# Editing a minibinder against the copper chaperone PCu(A)C

The target was PCu(A)C, a periplasmic copper chaperone from Alphaproteobacteria.

Target sequence, possibly one domain of the protein: MRFPTSIVLVLTLTGAAAAHEVTAGDLVIGHPWSRATPATAKTGVGYLTVTNNGSEPDRLIGGSADVSAGFRLHTSKIVDGVARMRPLEGGLPIAPGETISLKPGATHVMLTGMKKPILEAEPFAGTLVFEKAGSVPVEFTVEGFGGRPAEASDSHLEKRQ

Its site was a surface of strands and bordering loops, mixing greasy side chains with several arginines. The 65-residue binder met it with two helices, a loop, a short strand and the start of a third helix.

Starting binder: QDYEELLEFLNSAPSDEDLADVALIFAASIFGENGDFDPDDYEFDLEEARESMEEYARERLRENQ

Predicted starting complex, target first:
């Protein structure tokens, strides 16, 4: 007897939601993460990278998170000590071979209409929506205030002391 | 623990970019108390945000002791 290919496909979809990286066709989604929020927070944040290993362009146009009613792409600009937040209209294009980064102080996800606080070490589910790749399930890991993704800096667990 | 890390972050003279980003978490608490908050068109003074976040973190640490 041989193992059916359809079992492998189901496992890759499930594993992608729980893994460090999520592959969706030619896109590699890197380390979605968020920061813990206070109990009364009405907003949250999200960060990630996307690499397009394909030959065709794509575009990040939206998403969702289980912890919120809203999911927005925003950009920040600082002028004379004042931070200004604006929606990112038209989404974020991802050229062939390009890696885009949603990161602190730049383009980011803004979670609005928070349903519950985001708690350190409690990941939450979401989706990213791409113009070509469609809806891709992801999981956001959660860092503390001032923390960094475990992969890019000292582990959150290692620095807790 | 996270609030201790927030205080250490705030006292480390963070860049304006890092400070602004962390302040997004507090936007409704710092600037939206009276229903003026519009998440799609919003601005805040970084020094006021720093002070508000520091006060918030210290209060939360007292409550959790």
């Amino acid at each position: 007897m041989r193992f059916p290919t359809s079992i492998v496909l189901v496992l890759t979809l499930t594993g992608a939601a729980a893994a460090h990286e999520v592959t969706a066709g030619d896109l590699v989604i890197g380390h979605p993460w968020s920061r813990a929020t206070p109990a009364t927070a009405k907003t949250g944040v999200g960060y990630l990278t996307v690499t397009n290993n394909g030959s065709e362009p794509d575009r990040l146009i939206g998403g969702s998170a289980d912890v919120s009613a809203g999911f927005r792409l925003h950009t920040s600009k600082i002028v004379d000590g004042v931070a200004r937040m604006r929606p990112l209209e038209g989404g974020l294009p991802i050229a062939p071979g390009e890696t885009i980064s949603l990161k602190p102080g730049a383009t980011h996800v803004m979670l609005t209409g928070m349903k519950k606080p985001i708690l350190e070490a409690e990941p939450f589910a979401g989706t990213l929506v791409f113009e070509k790749a469609g809806s891709v399930p992801v999981e956001f890991t959660v860092e503390g205030f001032g923390g960094r993704p475990a992969e890019a800096s000292d582990s959150h667990l290692e620095k807790r002391q | 623990q996270d609030y201790e890390e927030l205080l250490e972050f705030l006292n480390s003279a963070p860049s304006d970019e890092d400070l602004a980003d962390v302040a997004l978490i507090f936007a409704a608490s710092i600037f939206g108390e009276n229903g003026d908050f519009d998440p799609d068109d919003y601005e805040f003074d970084l020094e006021e945000a720093r002070e508000s976040m520091e006060e918030y973190a210290r209060e939360r640490l007292r409550e959790n002791q």

All structures and binding effects described here came from computation, and none was measured. Each variant was built on and compared with the incumbent, the best design up to that point.

## D18L+F26V+F37Y+F44L

Under these edits, the predicted interface became neither stronger nor weaker, and the incumbent stayed. In binder helix 2, Leu18 gave up a salt bridge to target Arg148, and Val26 lost most of the packing on target Pro38 and Phe145. Tyr37, in the loop, found no lasting contact. Leu44 shed side-chain packing but kept the strand's backbone hydrogen bond to target Ala83. The contacts did not explain why these losses were tolerated.

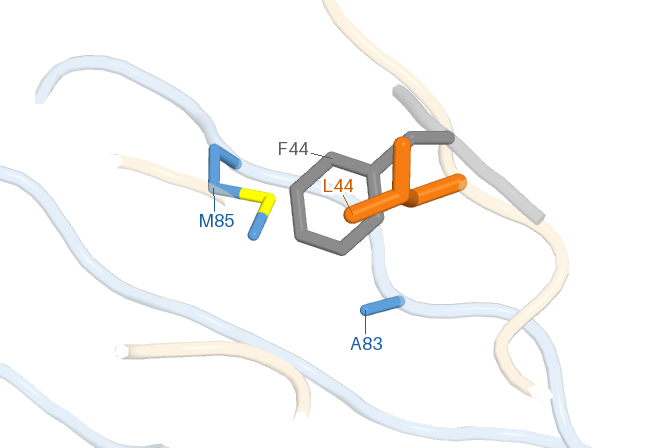
F44L beside target Ala83 and Met85, with the old side chain gray, the new one orange and target residues blue. Dashes in these pictures mark polar contacts in a single prediction; the text follows the consensus of the predictions, so the two can differ.

## D2I+A28S+E33P+D45S

This set probably left the binder gripping more tightly, by prediction, and the variant became the incumbent. In helix 1, Asp2 had only grazed target Phe145, whereas Ile2 packed on Thr37, Pro38 and Phe145. Binder Ser28 still lay against target Lys42, Pro33 stayed clear, and Ser45 made only glancing contact. Replacing a charge with hydrocarbon beside a greasy patch was the likeliest benefit, though no edit was isolated.

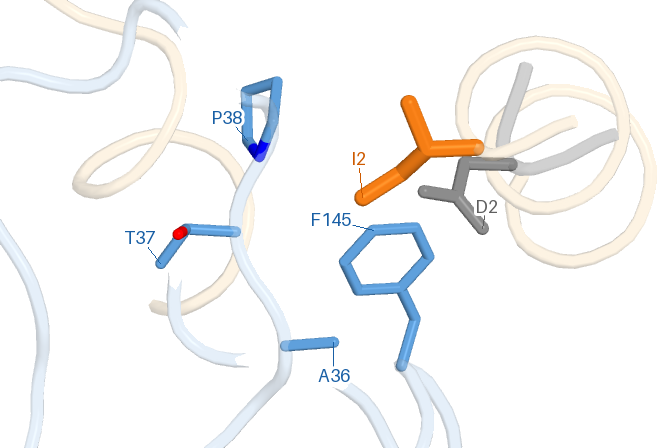
D2I near target Thr37, Pro38 and Phe145, with the old binder laid onto the new pose.

## V22E+L24F+D41W+S45Q

Once these edits were introduced, predicted binding became far weaker, and the variant was dropped. No reliable pose emerged, leaving only the old contacts to reason from. In helix 2, Val22 had rested on target Arg35 and Phe145, and Leu24 on Met85, His108 and Met110. A charge at 22 or a rigid ring at 24 may have spoiled that fit. Binder positions 41 and 45 had been peripheral.

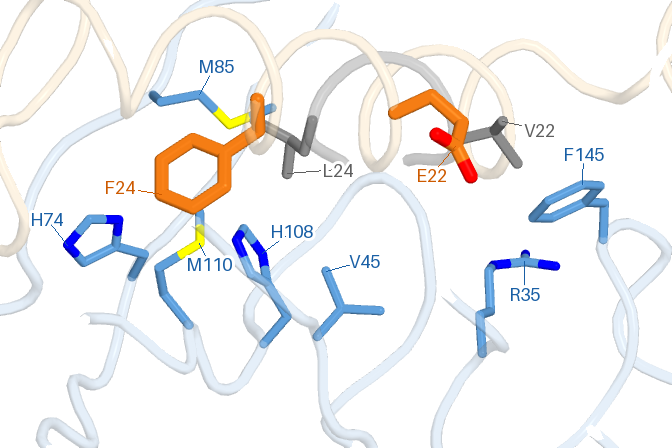
L24F and V22E laid onto the earlier pose, near target Arg35, Met85, His108, Met110 and Phe145.

## I2S+D41N+L46S

These edits rendered the binder less potent in the prediction, so the incumbent stayed. Ser2 kept target Phe145 but lost Thr37 and Pro38. Ser46, in helix 3, retained its backbone bond to target Gly81 but no longer packed on Ile78. Binder Asn41 gained a hydrogen bond to target Arg86, apparently too little to offset shrinking two hydrophobic side chains.

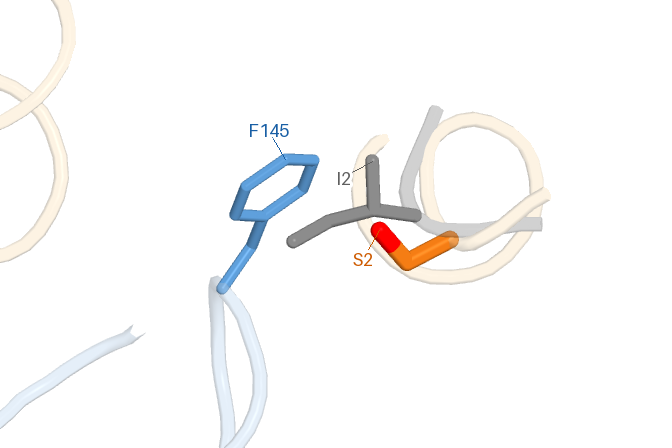
I2S beside target Phe145, with the old binder laid onto the new pose.

## Y42V

The computed binding call for Y42V was a gain, and it was carried forward. Val42 preserved the strand's backbone hydrogen bond to target Met85 and added packing on that residue. Valine's branched side chain favors strand geometry, which may have helped the two backbones pair. Elsewhere in the binder, Ser29 gained a hydrogen bond to target Thr40, while Leu24, Glu43 and Phe44 each lost a packing contact.

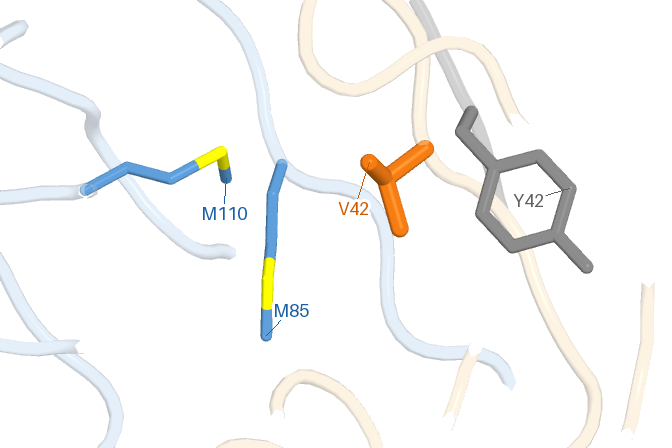
Y42V beside target Met85 and Met110.

## Y3W+V42Y+R58E+R60Q

Under this combination, the modelled interface became weaker, and the incumbent stood. Trp3 in helix 1 packed on target Pro38, and Tyr42 reached both Met85 and Met110, while binder Asp40 lost its packing on target Pro87. The helix 3 positions, 58 and 60, had no persistent contact before or after. Undoing Y42V was a natural suspect, since the added packing did not account for a loss.

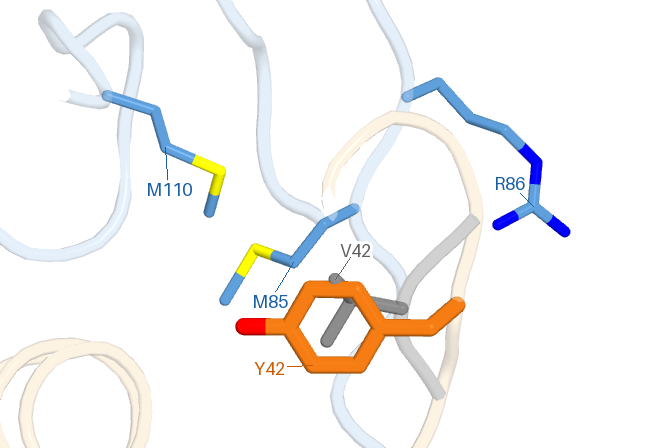
V42Y near target Met85, Arg86 and Met110.

## F26W

F26W probably left the modelled binder holding just as tightly, and it was not kept. Tryptophan packed on target Pro38 and Phe145 as phenylalanine had. This helix 2 position seemed to have room for a larger ring but nothing further for it to reach.

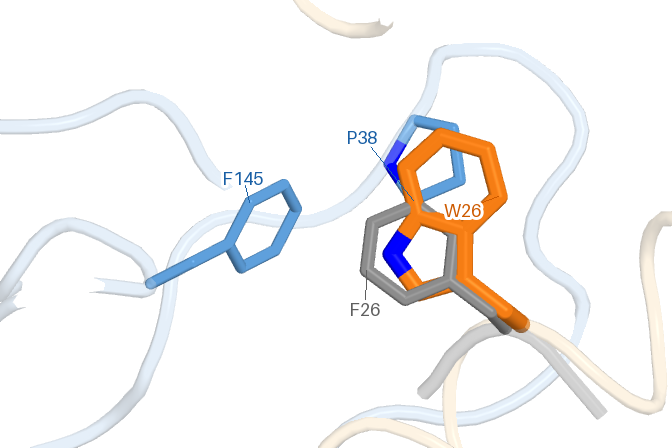
F26W against target Pro38 and Phe145.

## I2L+E17T+L46D

Once these edits were made, the design became a far weaker binder in the prediction and was discarded. Leu2 kept target Pro38 and Phe145 but lost Ala36 and Thr37. Thr17, in helix 2, added contact with target Ile78, while Asp46 abandoned it. Putting a carboxylate where leucine had covered a hydrophobic residue was plausibly costly, although the edit at position 2 could have shared the blame.

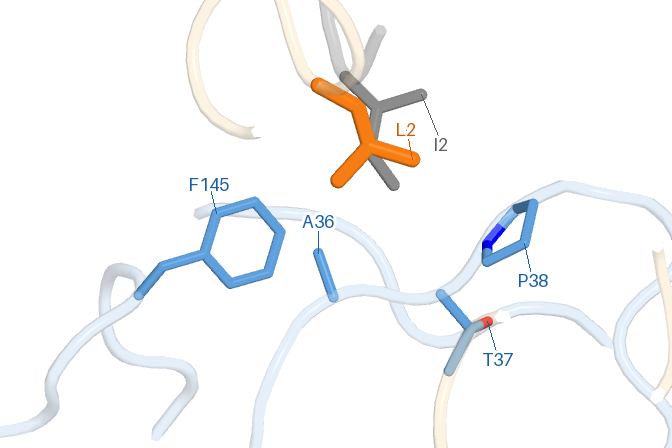
I2L near target Ala36, Thr37, Pro38 and Phe145.

## A20G+D21E+I25M+P39A

This group rendered the binder less potent by prediction, leaving the incumbent in place. Glu21 kept the hydrogen bond to target Tyr47 and reached His108, but lost the bond to the Gly105 backbone. Met25 retained isoleucine's partners, and Ala39 lost proline's packing on target Thr112. Glycine at 20 and the removal of the loop proline may also have made the binder floppier.

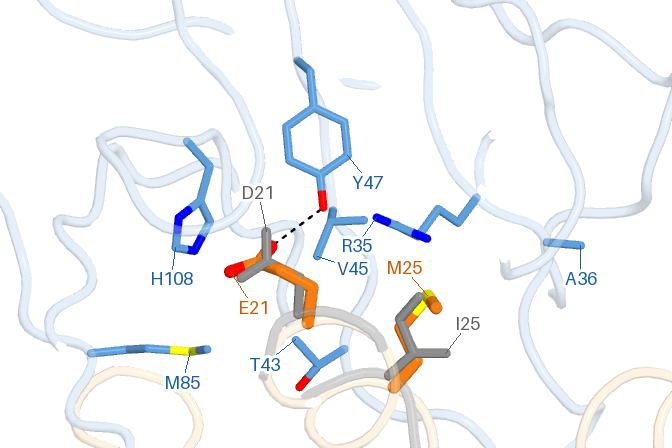
D21E and I25M near target Arg35, Val45, Tyr47 and His108.

## L24M

The predicted binding call for L24M was no change, so leucine stayed. Met24 reproduced both the backbone hydrogen bond to target Thr43 and the packing on Met85 and Met110. A flexible hydrophobic chain of similar size appeared to serve equally well.

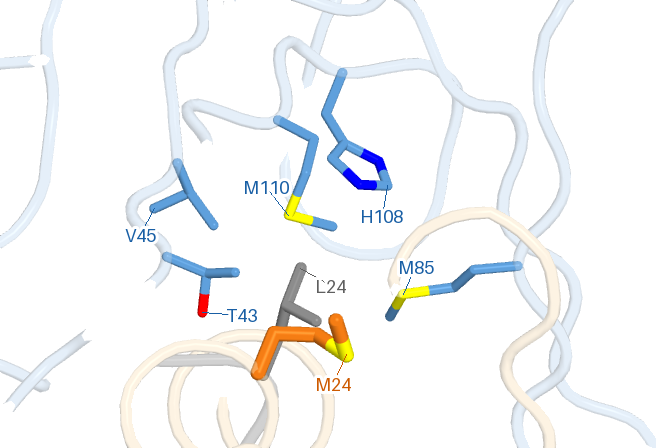
L24M near target Thr43, Met85 and Met110.

## V22I

Under V22I, the computed interface grew neither stronger nor weaker, and valine remained. Both side chains packed on target Arg35 and Phe145, so the extra carbon found no new partner. Arginine can support such packing because its charged tip sits on a hydrocarbon stem.

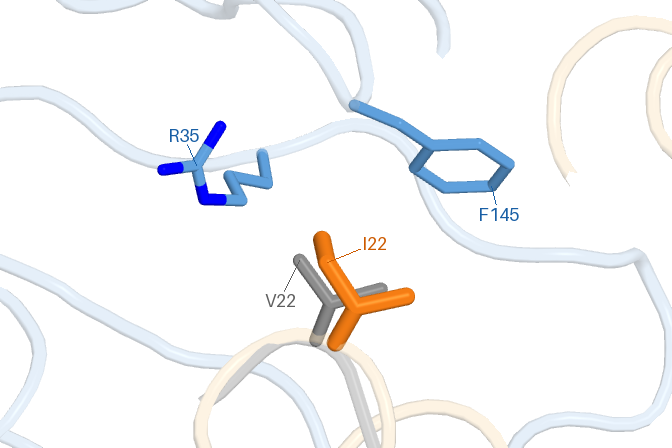
V22I against target Arg35 and Phe145.

## Q1S+I25L+D41N

These edits probably left the binder holding more tightly in the model, and this variant became the incumbent. Leu25 kept target Arg35 and Val45, trading Thr37 for Gly44 and Phe145. Binder Ser1 stayed off the interface, and Asn41 only brushed it. Leucine's different branching and greater helix preference made it the likeliest contributor, though it was not tried alone.

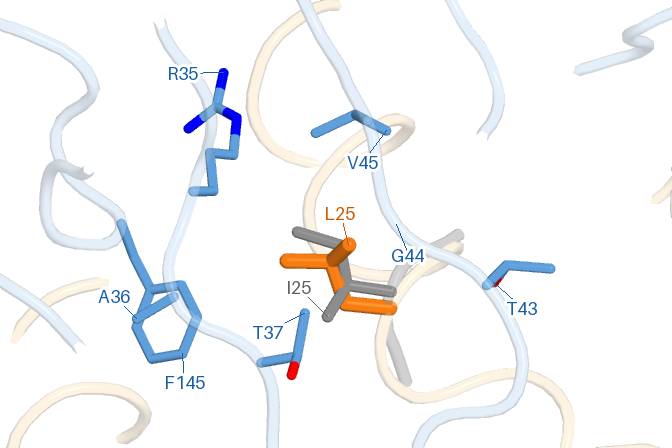
I25L among target Arg35, Thr37, Gly44, Val45 and Phe145.

## S28N

Once S28N was introduced, predicted binding became neither tighter nor weaker, and serine stayed. Asn28, in helix 2, still packed on target Lys42 and added a hydrogen bond to the Thr40 backbone. Such a bond may merely replace one to water, for little net benefit.

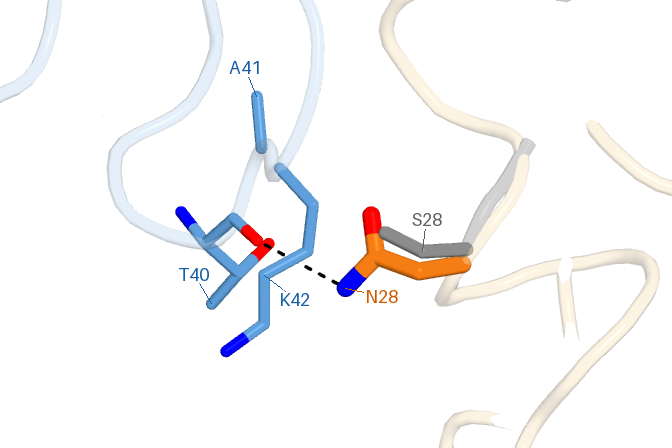
S28N near target Thr40, Ala41 and Lys42.

## E17Y+D21I+L46R

This trio rendered the binder less potent in the prediction and was set aside. Tyr17 spread onto target Ser76, Lys77 and Ile78. Ile21 found hydrophobic contacts but could not keep aspartate's hydrogen bond to target Tyr47, and Arg46 lost the packing on Ile78. Binder backbone bonds to target Thr43 and His74 also vanished, suggesting that the new packing came at the expense of a better fit.

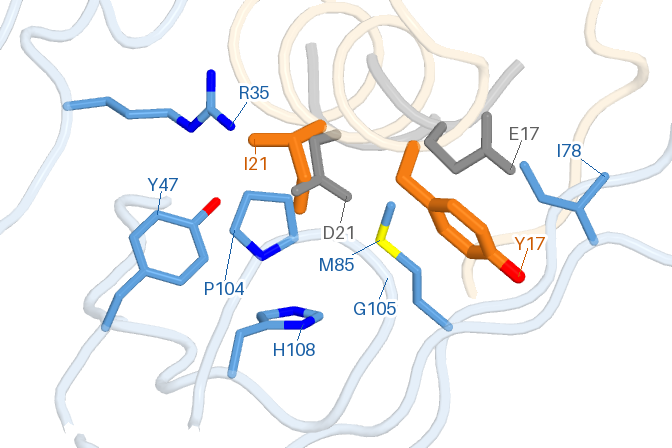
D21I and E17Y near target Arg35, Tyr47, Ile78, Pro104 and His108.

## F9R+E17N+D40Q

The computed call for these edits was a loss, and the incumbent held. In helix 1, Arg9 gave up packing on target Phe145 and, despite bonding to the Gly147 backbone, brought positive charge near Arg35. Binder Asn17 lost target Pro104. In the loop, neutral Gln40 lost both the salt bridge to target Arg72 and the hydrogen bond to His74. Either charge change could have hurt on this arginine-rich surface.

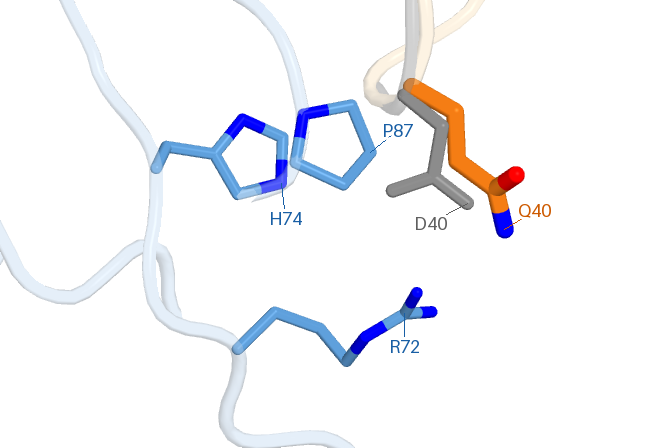
D40Q near target Arg72, His74 and Pro87.

## L6Y+A20L+L24F+P39T

Under this set, the predicted interface weakened, and none of the edits was kept. Tyr6 still met target Phe145, Leu20 packed on Ser76, Ile78 and Ala83, and Thr39 swapped Thr112 for Met110. Phe24 kept both target methionines but lost the backbone bond to Thr43, while binder Phe26 came away from target Pro38 and Phe145. The added bulk may have shifted helix 2.

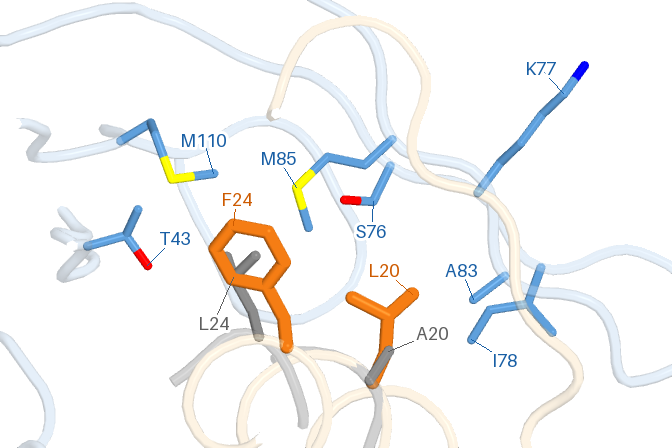
L24F and A20L near target Thr43, Ile78, Ala83, Met85 and Met110.

## E5D+S29A+V42Y

These edits probably left the modelled binder holding less tightly, so the incumbent remained. Asp5, in helix 1, stayed close to the like charge of target Glu120. Ala29 lacked the hydroxyl that had bonded to target Thr40, the clearest contact lost. Tyr42 made the same contacts with target Met85 as valine, although this reversal had already appeared in another unfavorable variant.

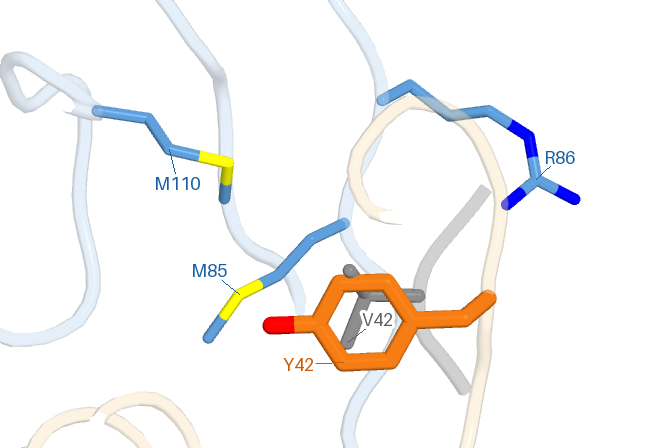
V42Y beside target Met85, Arg86 and Met110.

## E8R+S15P+F31Y

Once these edits were in place, the design was predicted to be neither a tighter nor a weaker binder, and they were not retained. The positions lay in helix 1, the following loop and helix 2, and none touched the target consistently before or after. Binder Asp18 gained a salt bridge to target Arg148 and Asp21 lost packing on Pro104, with no evident net effect.

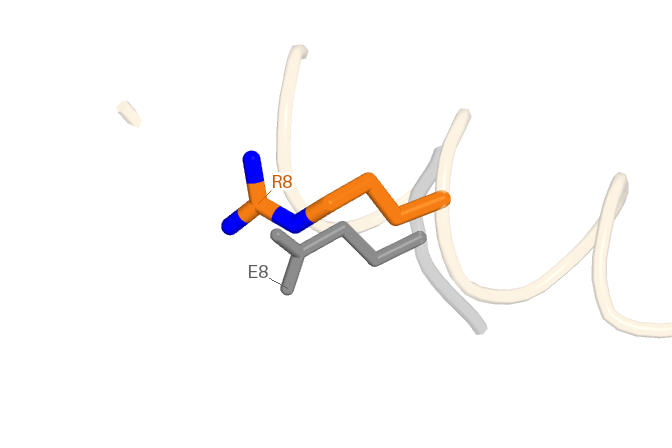
E8R, with no target residue close enough to be drawn.

## V42Y

V42Y alone rendered the binder less potent by prediction, so valine stayed. Tyr42 kept the backbone bond and packing with target Met85, and even added a backbone hydrogen bond to Arg86. The contacts therefore did not explain the loss. Still, this single edit mirrored Y42V and agreed with both mixed reversals, suggesting that valine's compact shape or strand preference mattered.

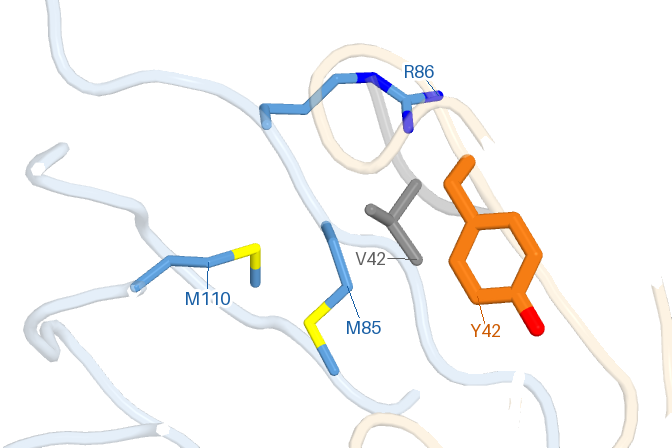
V42Y alone, near target Met85, Arg86 and Met110.

## The final design

The best design overall was the Q1S+I25L+D41N variant, which also carried D2I+A28S+E33P+D45S and Y42V. Its interface was confidently modelled, and its predicted binding was far better than that of the starting design.

Final binder: SIYEELLEFLNSAPSDEDLADVALLFASSIFGPNGDFDPDNVEFSLEEARESMEEYARERLRENQ

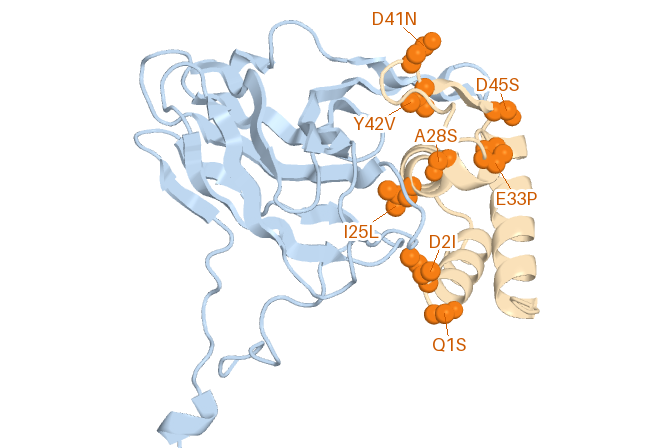
The final complex, with the target pale blue, the binder pale orange and side chains that differ from the start as orange spheres.

## What this target wants from a binder

The predictions favored hydrophobic cover for target Phe145 and its neighbors, supplied by binder Ile2, Leu6, Phe9, Val22, Leu25 and Phe26. They accepted leucine or methionine at binder position 24, against target Met85 and Met110. They also favored a strand paired with target Ala83 and Met85, with valine rather than tyrosine at binder position 42, the best-isolated preference. Binder Leu46 extended that pairing to target Gly81 while covering Ile78.

Around this packing, the favored designs kept binder Asp18, Asp40 and Glu43 opposite target Arg35, Arg72 and Arg84. Binder Asp21 and Ser29 supplied hydrogen bonds to target Tyr47 and Thr40.

On the less certain evidence of combined edits, the predictions argued against polar or charged replacements at binder positions 2, 9, 22 and 46, phenylalanine at 24, and replacing Asp21, Pro39 or Asp40. Enlarging a side chain that already fitted, or adding an isolated hydrogen bond, brought no predicted gain.